Tuning a nanobody against a putative acyl carrier protein

The target was a putative acyl carrier protein from Actinomycetes. The site on it combined a largely hydrophobic helical surface, an adjoining loop and several glutamates.

Target sequence: MEDRIIAIVLAHTSLGAAGTVLGNDTDLWAAGMSSVHSVNVMMAVEDEFDIEFPEELLTRATFTSVASIAAAVRSQSADVAMASA

Starting nanobody, 125 residues: QVQLQESGGGLVQAGGSLRLSCAASGRTLRYYVIGWFRQAPGKEREFVAAISWSGGSTKYVDSVKGRFTISRDNSKNTVYLEMNSLKPEDTAVYYCGAGAAIVFPDFSDDDADYWGQGTQVTVSS

Predicted structure:
Amino acid sequence: MEDRIIAIVLAHTSLGAAGTVLGNDTDLWAAGMSSVHSVNVMMAVEDEFDIEFPEELLTRATFTSVASIAAAVRSQSADVAMASA
Amino acid sequence: QVQLQESGGGLVQAGGSLRLSCAASGRTLRYYVIGWFRQAPGKEREFVAAISWSGGSTKYVDSVKGRFTISRDNSKNTVYLEMNSLKPEDTAVYYCGAGAAIVFPDFSDDDADYWGQGTQVTVSS
């Protein structure tokens, strides 16, 4: 999961072009991700994992790191999958 | 990408009322806060009001509090600015702008990524 989120961040932000090494805990805002890029990351994560984040998860805190994005995805993927079953 | 279209501007007498509409389109609208800004001749564009797309959280500049109300209609993807007790100093071109949801409540003109074309509001004394 985390590797797929890293690929999304590198594809939709300037961090990949800057040669930034992304770990799961790298602070994406401190590394230079802009608010504009965060929308692209949000959208790509929802498409990749077939989820819809509730508004309370569309926050700066959720998109601070790959690890925090992954935690949010896990909270929605399990709930959505169980609810649909 | 977000597309914004303002309407509802016009000429009104001081003390009058006007309602502006900002029609939004795009498949990603829920990721954005929508706000109103205004620019009078010879001045910089200033923040007026903003609303979160999904939650109805609002913010106003102090000079319009109690007179202006921002609202939204999700069935029409439209944000409204109801302007009451209008004053000549409210005369400006009014723009709607959209920025990433995460910037709210600190939404400023530097944070808006998408803009409408503007609608003129003229308040005569």

The structures here were computed, and every change in binding is a prediction rather than a measurement. Numbering runs sequentially along each chain and follows no antibody scheme.

At the start, the binder's CDR1 placed Tyr31 against target Val39, Met42, Met43 and Glu46, while its Arg30 formed salt bridges with target Glu46 and Glu52. In CDR2, Ser52 and Ser54 hydrogen bonded to target Glu55. In CDR3, Ile102 lay against target Trp29, Ser35, Thr59 and Arg60. Each candidate carried one or more swaps in the template, meaning the best nanobody up to that point.

The first candidate, Ser54→Gln in CDR2, left predicted binding about the same. Serine had hydrogen bonded to target Glu55 and rested against it, and glutamine kept that packing, with a hydrogen bond now involving the backbone. Binder Arg27 also lost touch with target Met43, at no evident cost. The starting design remained the template.

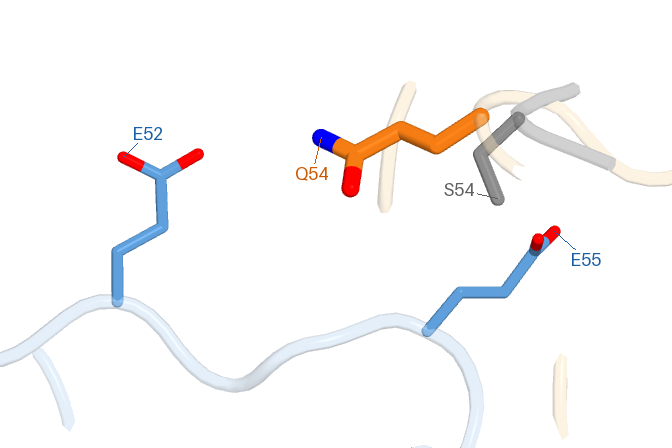
Ser54→Gln near target Glu52 and Glu55, with the old side chain in gray, the new one in orange and target residues in blue. The close-ups each come from a single predicted structure, whose polar contacts are dashed; only those that persist from model to model count as bonds in the text.

Tyr31→Leu/Ala101→Ile/Ile102→Leu was predicted to strengthen binding. Leu31 gave up tyrosine's hydrogen bond to target Glu46 but kept Val39 and both methionines and added Leu58. In CDR3, Ile101 reached target Glu55 and Leu58, where alanine had made no lasting contact. Leu102 stayed on target Trp29 and Thr59 while trading Ser35 and Arg60 for Met42, Leu58 and Phe63. The extra hydrophobic packing probably outweighed the polar losses, which included binder Arg30's hydrogen bond to the target Phe53 backbone. No single swap could be credited yet, and all three entered the template.

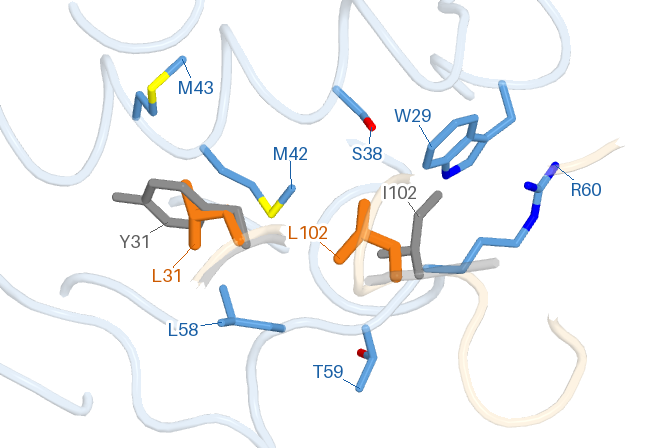
Ile102→Leu and Tyr31→Leu among target Trp29, Met42, Met43, Leu58 and Thr59.

Asp113→Ser, in CDR3, also strengthened predicted binding and was kept. Aspartate had hydrogen bonded to target Ser35 and leaned on Val36, whereas serine only grazed Val36, and binder Ile101 slipped away from target Glu55. These contacts did not explain the gain. One possibility is that shedding a negative charge helped against an acidic target.

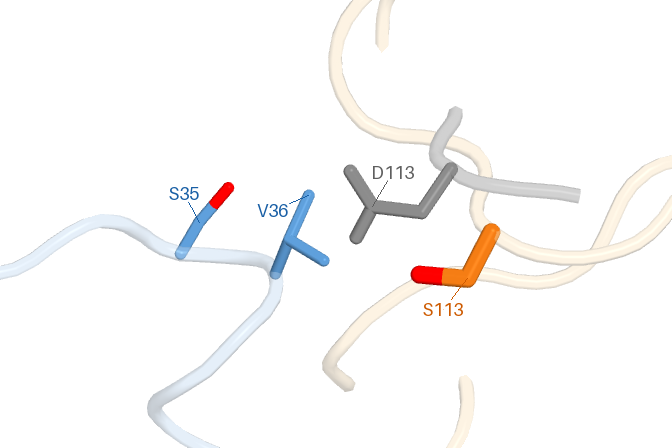
Asp113→Ser beside target Ser35 and Val36.

With Arg30→Lys/Leu102→Glu/Ser113→Trp, binding was predicted to weaken sharply. The nanobody could not be placed reliably on the target, so there were no new contacts to read. Putting a carboxylate where leucine had met target Trp29, Met42 and Phe63 was a plausible cause, since burying a charge is costly. However, the salt-bridging arginine and the small residue at 113 had changed too.

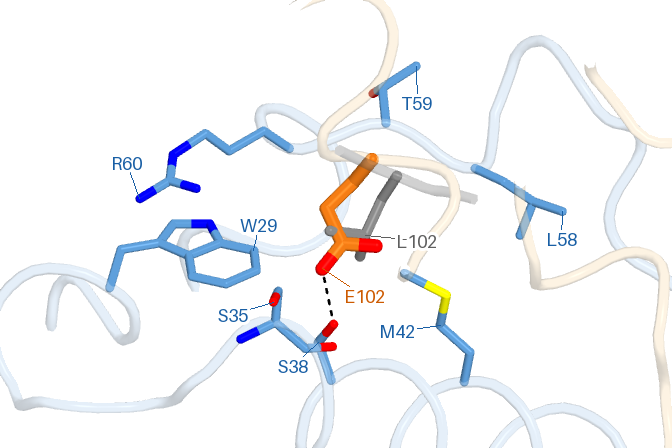
Leu102→Glu with target Trp29, Met42, Leu58 and Thr59.

Leu102→Pro alone produced a large predicted weakening. Proline still touched target Trp29, Met42 and Thr59, added Leu58 and Arg60, and made a main-chain hydrogen bond with the Arg60 backbone. Binder Asp111 also gained a backbone hydrogen bond to target Ser35. But position 102 no longer reached target Phe63, and binder Leu31 lost target Met43. The new hydrogen bonds apparently could not replace that packing, and proline may also have constrained the loop unfavorably.

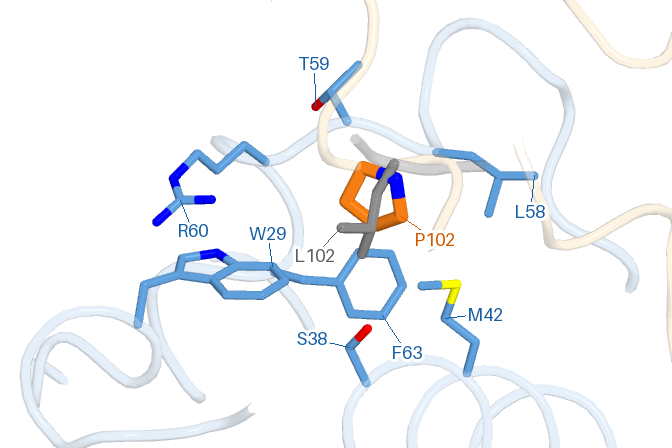
Leu102→Pro among target Trp29, Met42, Arg60 and Phe63.

Next came Leu31→Tyr/Ala100→Pro, which was predicted to weaken binding. Tyrosine recovered its hydrogen bond to target Glu46 and gave up Leu58. In CDR3, Pro100 settled against target Ser35, Val36 and Val39, where alanine had only skimmed the helix. Either the lost leucine contact or a stiffer loop could have been responsible.

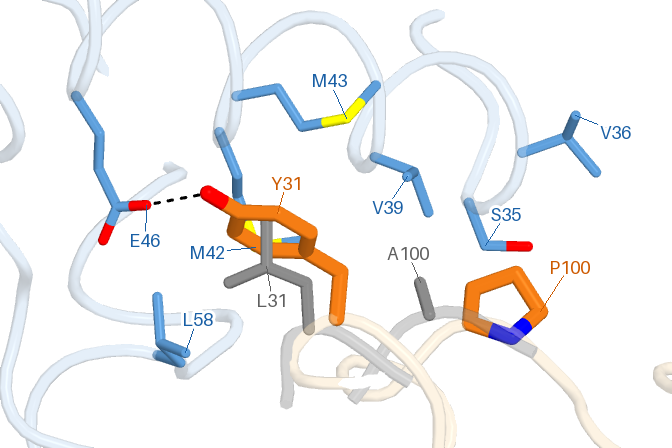
Leu31→Tyr and Ala100→Pro with target Ser35, Val36, Val39, Glu46 and Leu58.

Leu31→Tyr/Ser113→Asp restored two starting residues and weakened predicted binding. Tyr31 again exchanged target Leu58 for Glu46, and Asp113 regained its hydrogen bond to target Ser35 and its contact with Val36. Binder Ile101 and Leu102 picked up target Glu55 and Leu58, respectively. A longer list of contacts thus did not mean a better design, perhaps because exposed polar groups must give up water to make their hydrogen bonds.

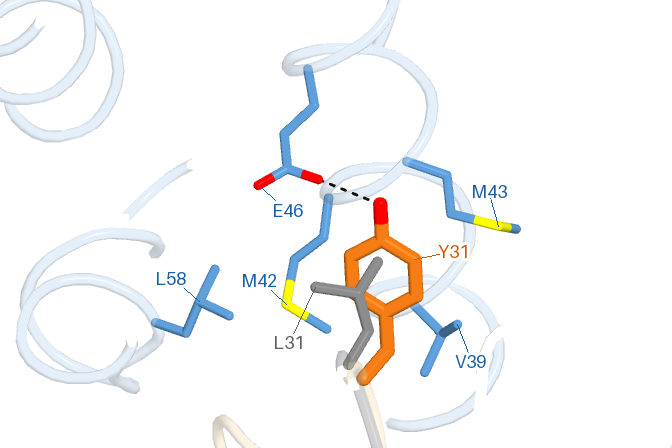
Leu31→Tyr facing target Val39, Met42, Met43, Glu46 and Leu58.

The related Leu31→Tyr/Phe107→Pro/Ser113→Asp was likewise predicted to bind more weakly than the template. Positions 31 and 113 behaved as before, and CDR3 position 107 had no stable contact with the target as either residue. Binder Arg30 regained its hydrogen bond to the target Phe53 backbone and binder Leu102 touched target Leu58, but neither rescued the candidate.

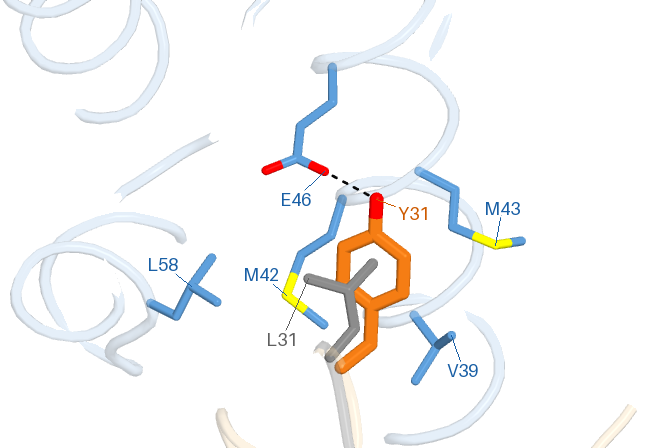
Leu31→Tyr with target Met42, Met43, Glu46 and Leu58 around it.

Predicted binding fell with Tyr32→Phe/Leu102→Ile. In CDR1, phenylalanine lay on target Val39 just as tyrosine had. Ile102 added target Ser35, Leu58 and Arg60 but missed Phe63. Isoleucine branches closer to the backbone than leucine, so shape may have mattered here as well as hydrophobicity, although a cost from removing the Tyr32 hydroxyl could not be excluded.

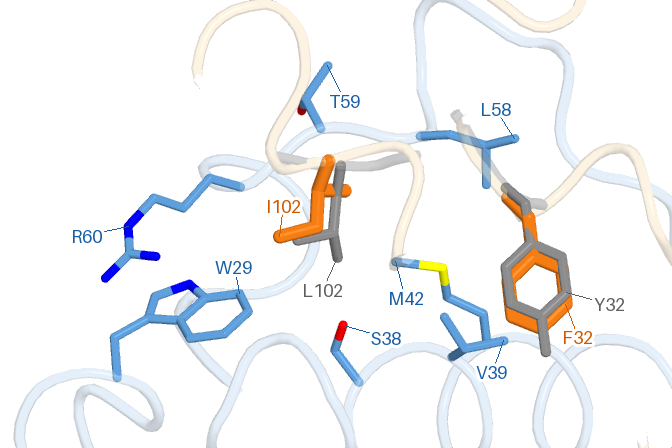
Leu102→Ile and Tyr32→Phe near target Trp29, Val39, Met42 and Arg60.

Ser54→Arg/Leu102→Tyr was predicted to weaken binding. Despite its complementary charge, arginine only brushed target Glu55, and serine's hydrogen bonds to it disappeared. Tyr102 hydrogen bonded to target Ser38 and touched Ser35 and Arg60, but lost Phe63. Next door, binder Ile101 traded target Met42 for Glu55. Both loops had lost plausible anchors, so the cost could have come from either.

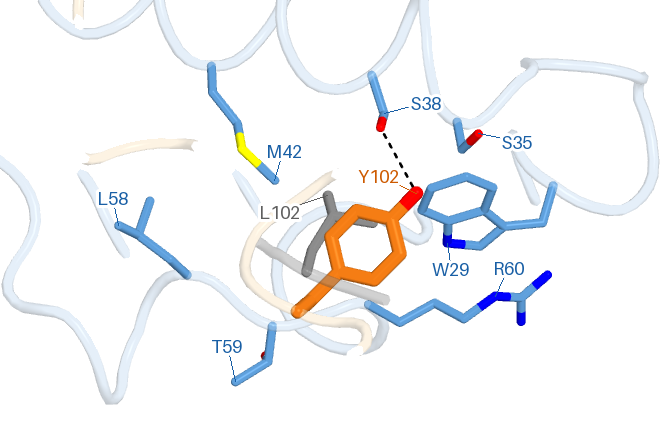
Leu102→Tyr among target Trp29, Ser35, Ser38, Met42 and Arg60.

For Tyr32→Gln/Ser52→Glu/Ser113→Arg, the prediction was much weaker binding, and no trustworthy arrangement of the complex emerged. The swaps removed an aromatic ring from target Val39, put a negative charge near target Glu55 and introduced a long side chain near target Val36. Any of these might have hurt, but there were no contacts to distinguish them.

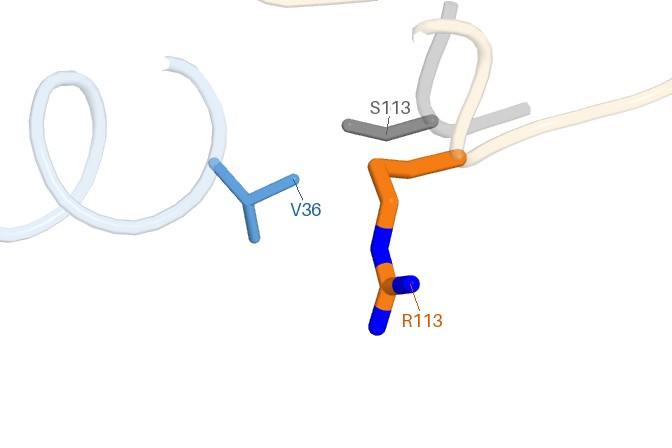
Ser113→Arg with target Val36.

The single swap Leu102→Asn weakened predicted binding. Asparagine retained target Trp29, Met42 and Thr59 and formed hydrogen bonds with Ser38 and the Arg60 backbone, yet Phe63 was lost again. Because asparagine is close to leucine in size, this suggested that the spot preferred nonpolar packing even when hydrogen bonds were available.

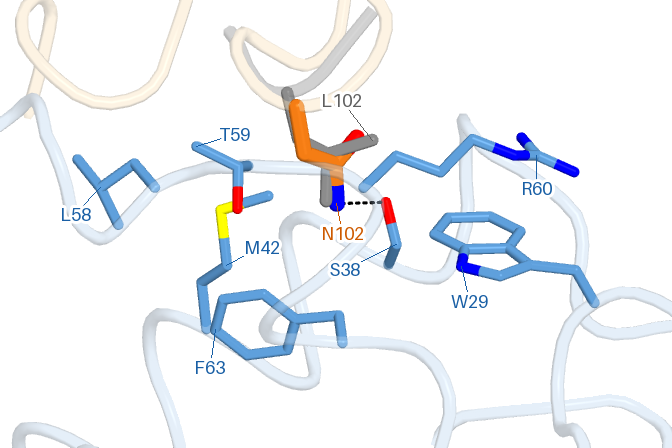
Leu102→Asn among target Trp29, Ser38, Met42, Arg60 and Phe63.

In CDR2, Ser52→Thr/Ser54→Asn was predicted to strengthen binding. Ser52 had made only light contact with target Glu55, while threonine both hydrogen bonded to it and packed against it. Asn54 largely let go of that glutamate, but binder Gly55 gained a backbone hydrogen bond to it and binder Ile101 returned to it. The loop seemed to have found a better hold on the same residue, and the pair joined the template.

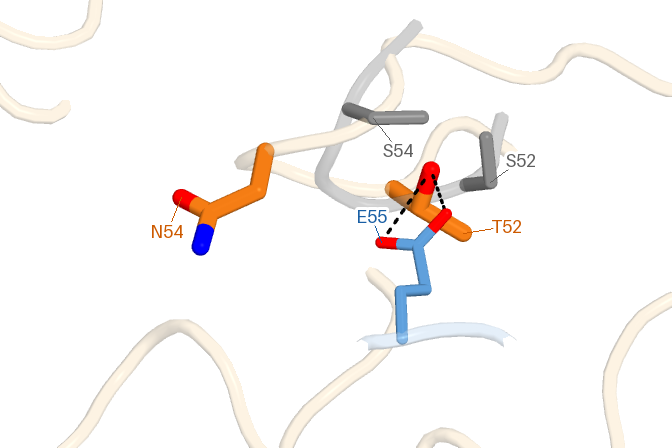
Ser52→Thr and Ser54→Asn around target Glu55.

Gly55→Ser/Ala112→Val brought a further predicted strengthening. Binder Ser55 preserved the backbone hydrogen bond to target Glu55 and added one through its hydroxyl, which glycine could not offer. In CDR3, Val112 just reached target Val36, where alanine had had no consistent contact. The added hydrogen bond was an appealing explanation, but the swaps were not tested separately. Both were carried forward.

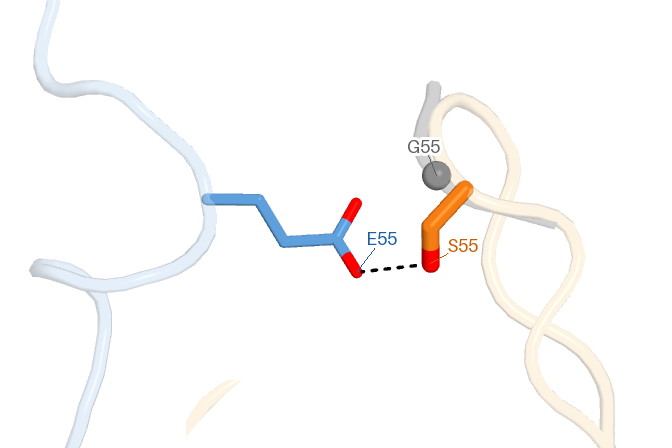
Binder Gly55→Ser beside target Glu55.

Leu31→Ser was predicted to weaken binding greatly. Leucine had been seated against target Met42, Met43 and Leu58, while serine made only glancing contact with Val39 and Met42. The effect spread to CDR3, where Ile101 lost target Met42 and Leu102 lost target Ser38. This isolated swap suggested that hydrophobic bulk at 31 both covered the methionines and supported the neighboring loop.

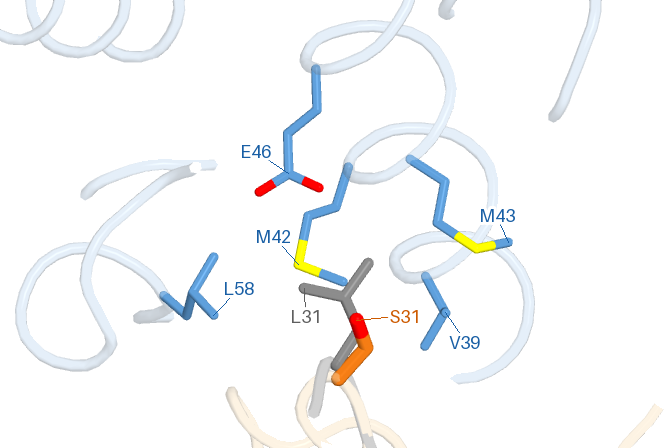
Leu31→Ser facing target Val39, Met42, Met43 and Leu58.

Thr28→Ile/Asn54→Phe/Ser113→Tyr also caused a steep drop in predicted binding. In CDR1, Ile28 kept threonine's contact with target Met43. Phe54 lay against target Glu55 and Tyr113 against target Val36 and Val39, both making more contact than their predecessors. Nothing in these contacts accounted for the drop, though the aromatic rings may have been hard to accommodate.

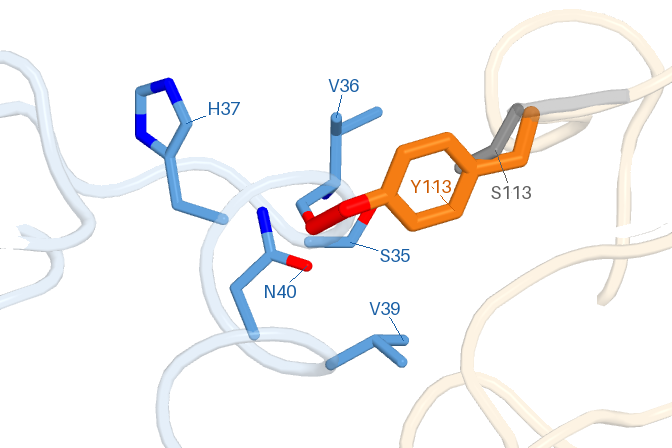
Ser113→Tyr near target Ser35, Val36, His37, Val39 and Asn40.

Arg30→Lys/Ser55→Thr/Asp111→Gln was predicted to weaken binding. Lysine kept the salt bridge to target Glu46 but not the one to Glu52, whereas arginine's broad charged group had served both. Thr55 preserved the hydrogen bonds to target Glu55 and added packing, while Gln111 in CDR3 lost aspartate's hydrogen bond to target Ser35. Elsewhere, binder Leu31 gained target Val39 and binder Leu102 lost target Ser38. The missing polar links were reasonable suspects, but neither was isolated.

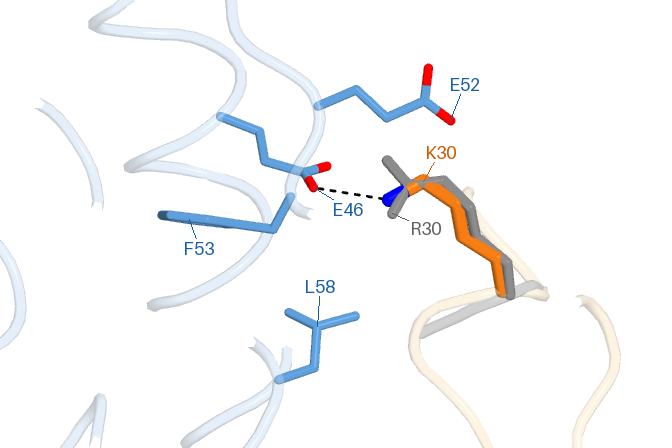
Arg30→Lys with target Glu46, Glu52, Phe53 and Leu58.

Thr28→Val made no appreciable difference to predicted binding and was not kept. The two similarly shaped side chains both rested on target Met43, so the threonine hydroxyl probably mattered little.

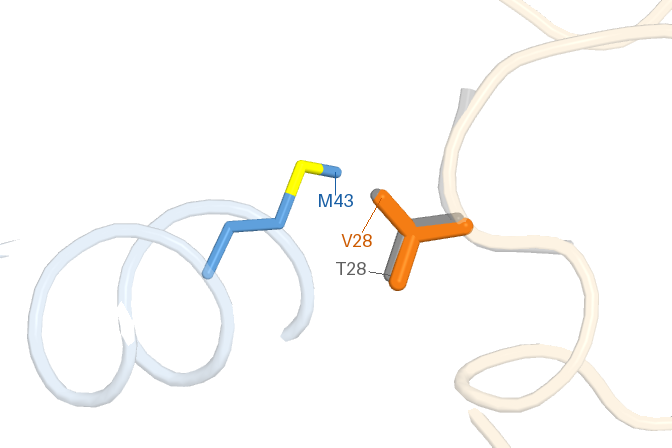
Thr28→Val beside target Met43.

The best design was therefore the template carrying Tyr31→Leu/Ser52→Thr/Ser54→Asn/Gly55→Ser/Ala101→Ile/Ile102→Leu/Ala112→Val/Asp113→Ser. It was predicted to bind far more strongly than the starting nanobody, and its interface was modelled with confidence.

Final sequence: QVQLQESGGGLVQAGGSLRLSCAASGRTLRLYVIGWFRQAPGKEREFVAAITWNSGSTKYVDSVKGRFTISRDNSKNTVYLEMNSLKPEDTAVYYCGAGAILVFPDFSDDDVSYWGQGTQVTVSS

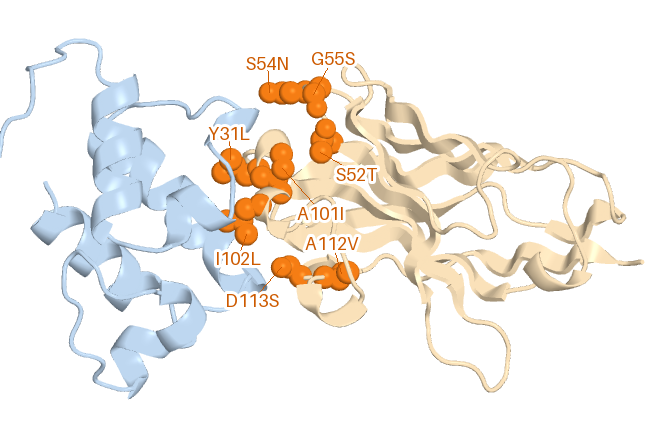
The whole final complex, with the target in pale blue, the binder in pale orange and side chains that differ from the start as orange spheres.

Against this target, the predictions favored an aliphatic center made of binder Leu31, Ile101 and Leu102. Leu31 covered target Met42, Met43 and Leu58, Ile101 lay across target Met42, Glu55 and Leu58, and Leu102 reached target Trp29 and Phe63. Single swaps gave the clearest evidence for the two leucines, and no alternative at 102 that could be placed on the target touched Phe63.

Around that center, the favored design matched the target's glutamates with Arg30, bridging Glu46 and Glu52, and with small hydroxyl side chains at binder positions 52 and 55, both directed at target Glu55. It also kept binder Tyr32 on target Val39 and binder Asp111 on target Ser35, though all of these positions were tested only in combinations. At binder position 113, serine was preferred to aspartate.

The predictions argued against a small polar residue at 31 and against proline or a polar residue at 102. Large residues at 113 deserved caution, since every candidate with one fared far worse, although always alongside other swaps. Above all, the predictions did not favor giving up leucine packing in the center to gain a hydrogen bond.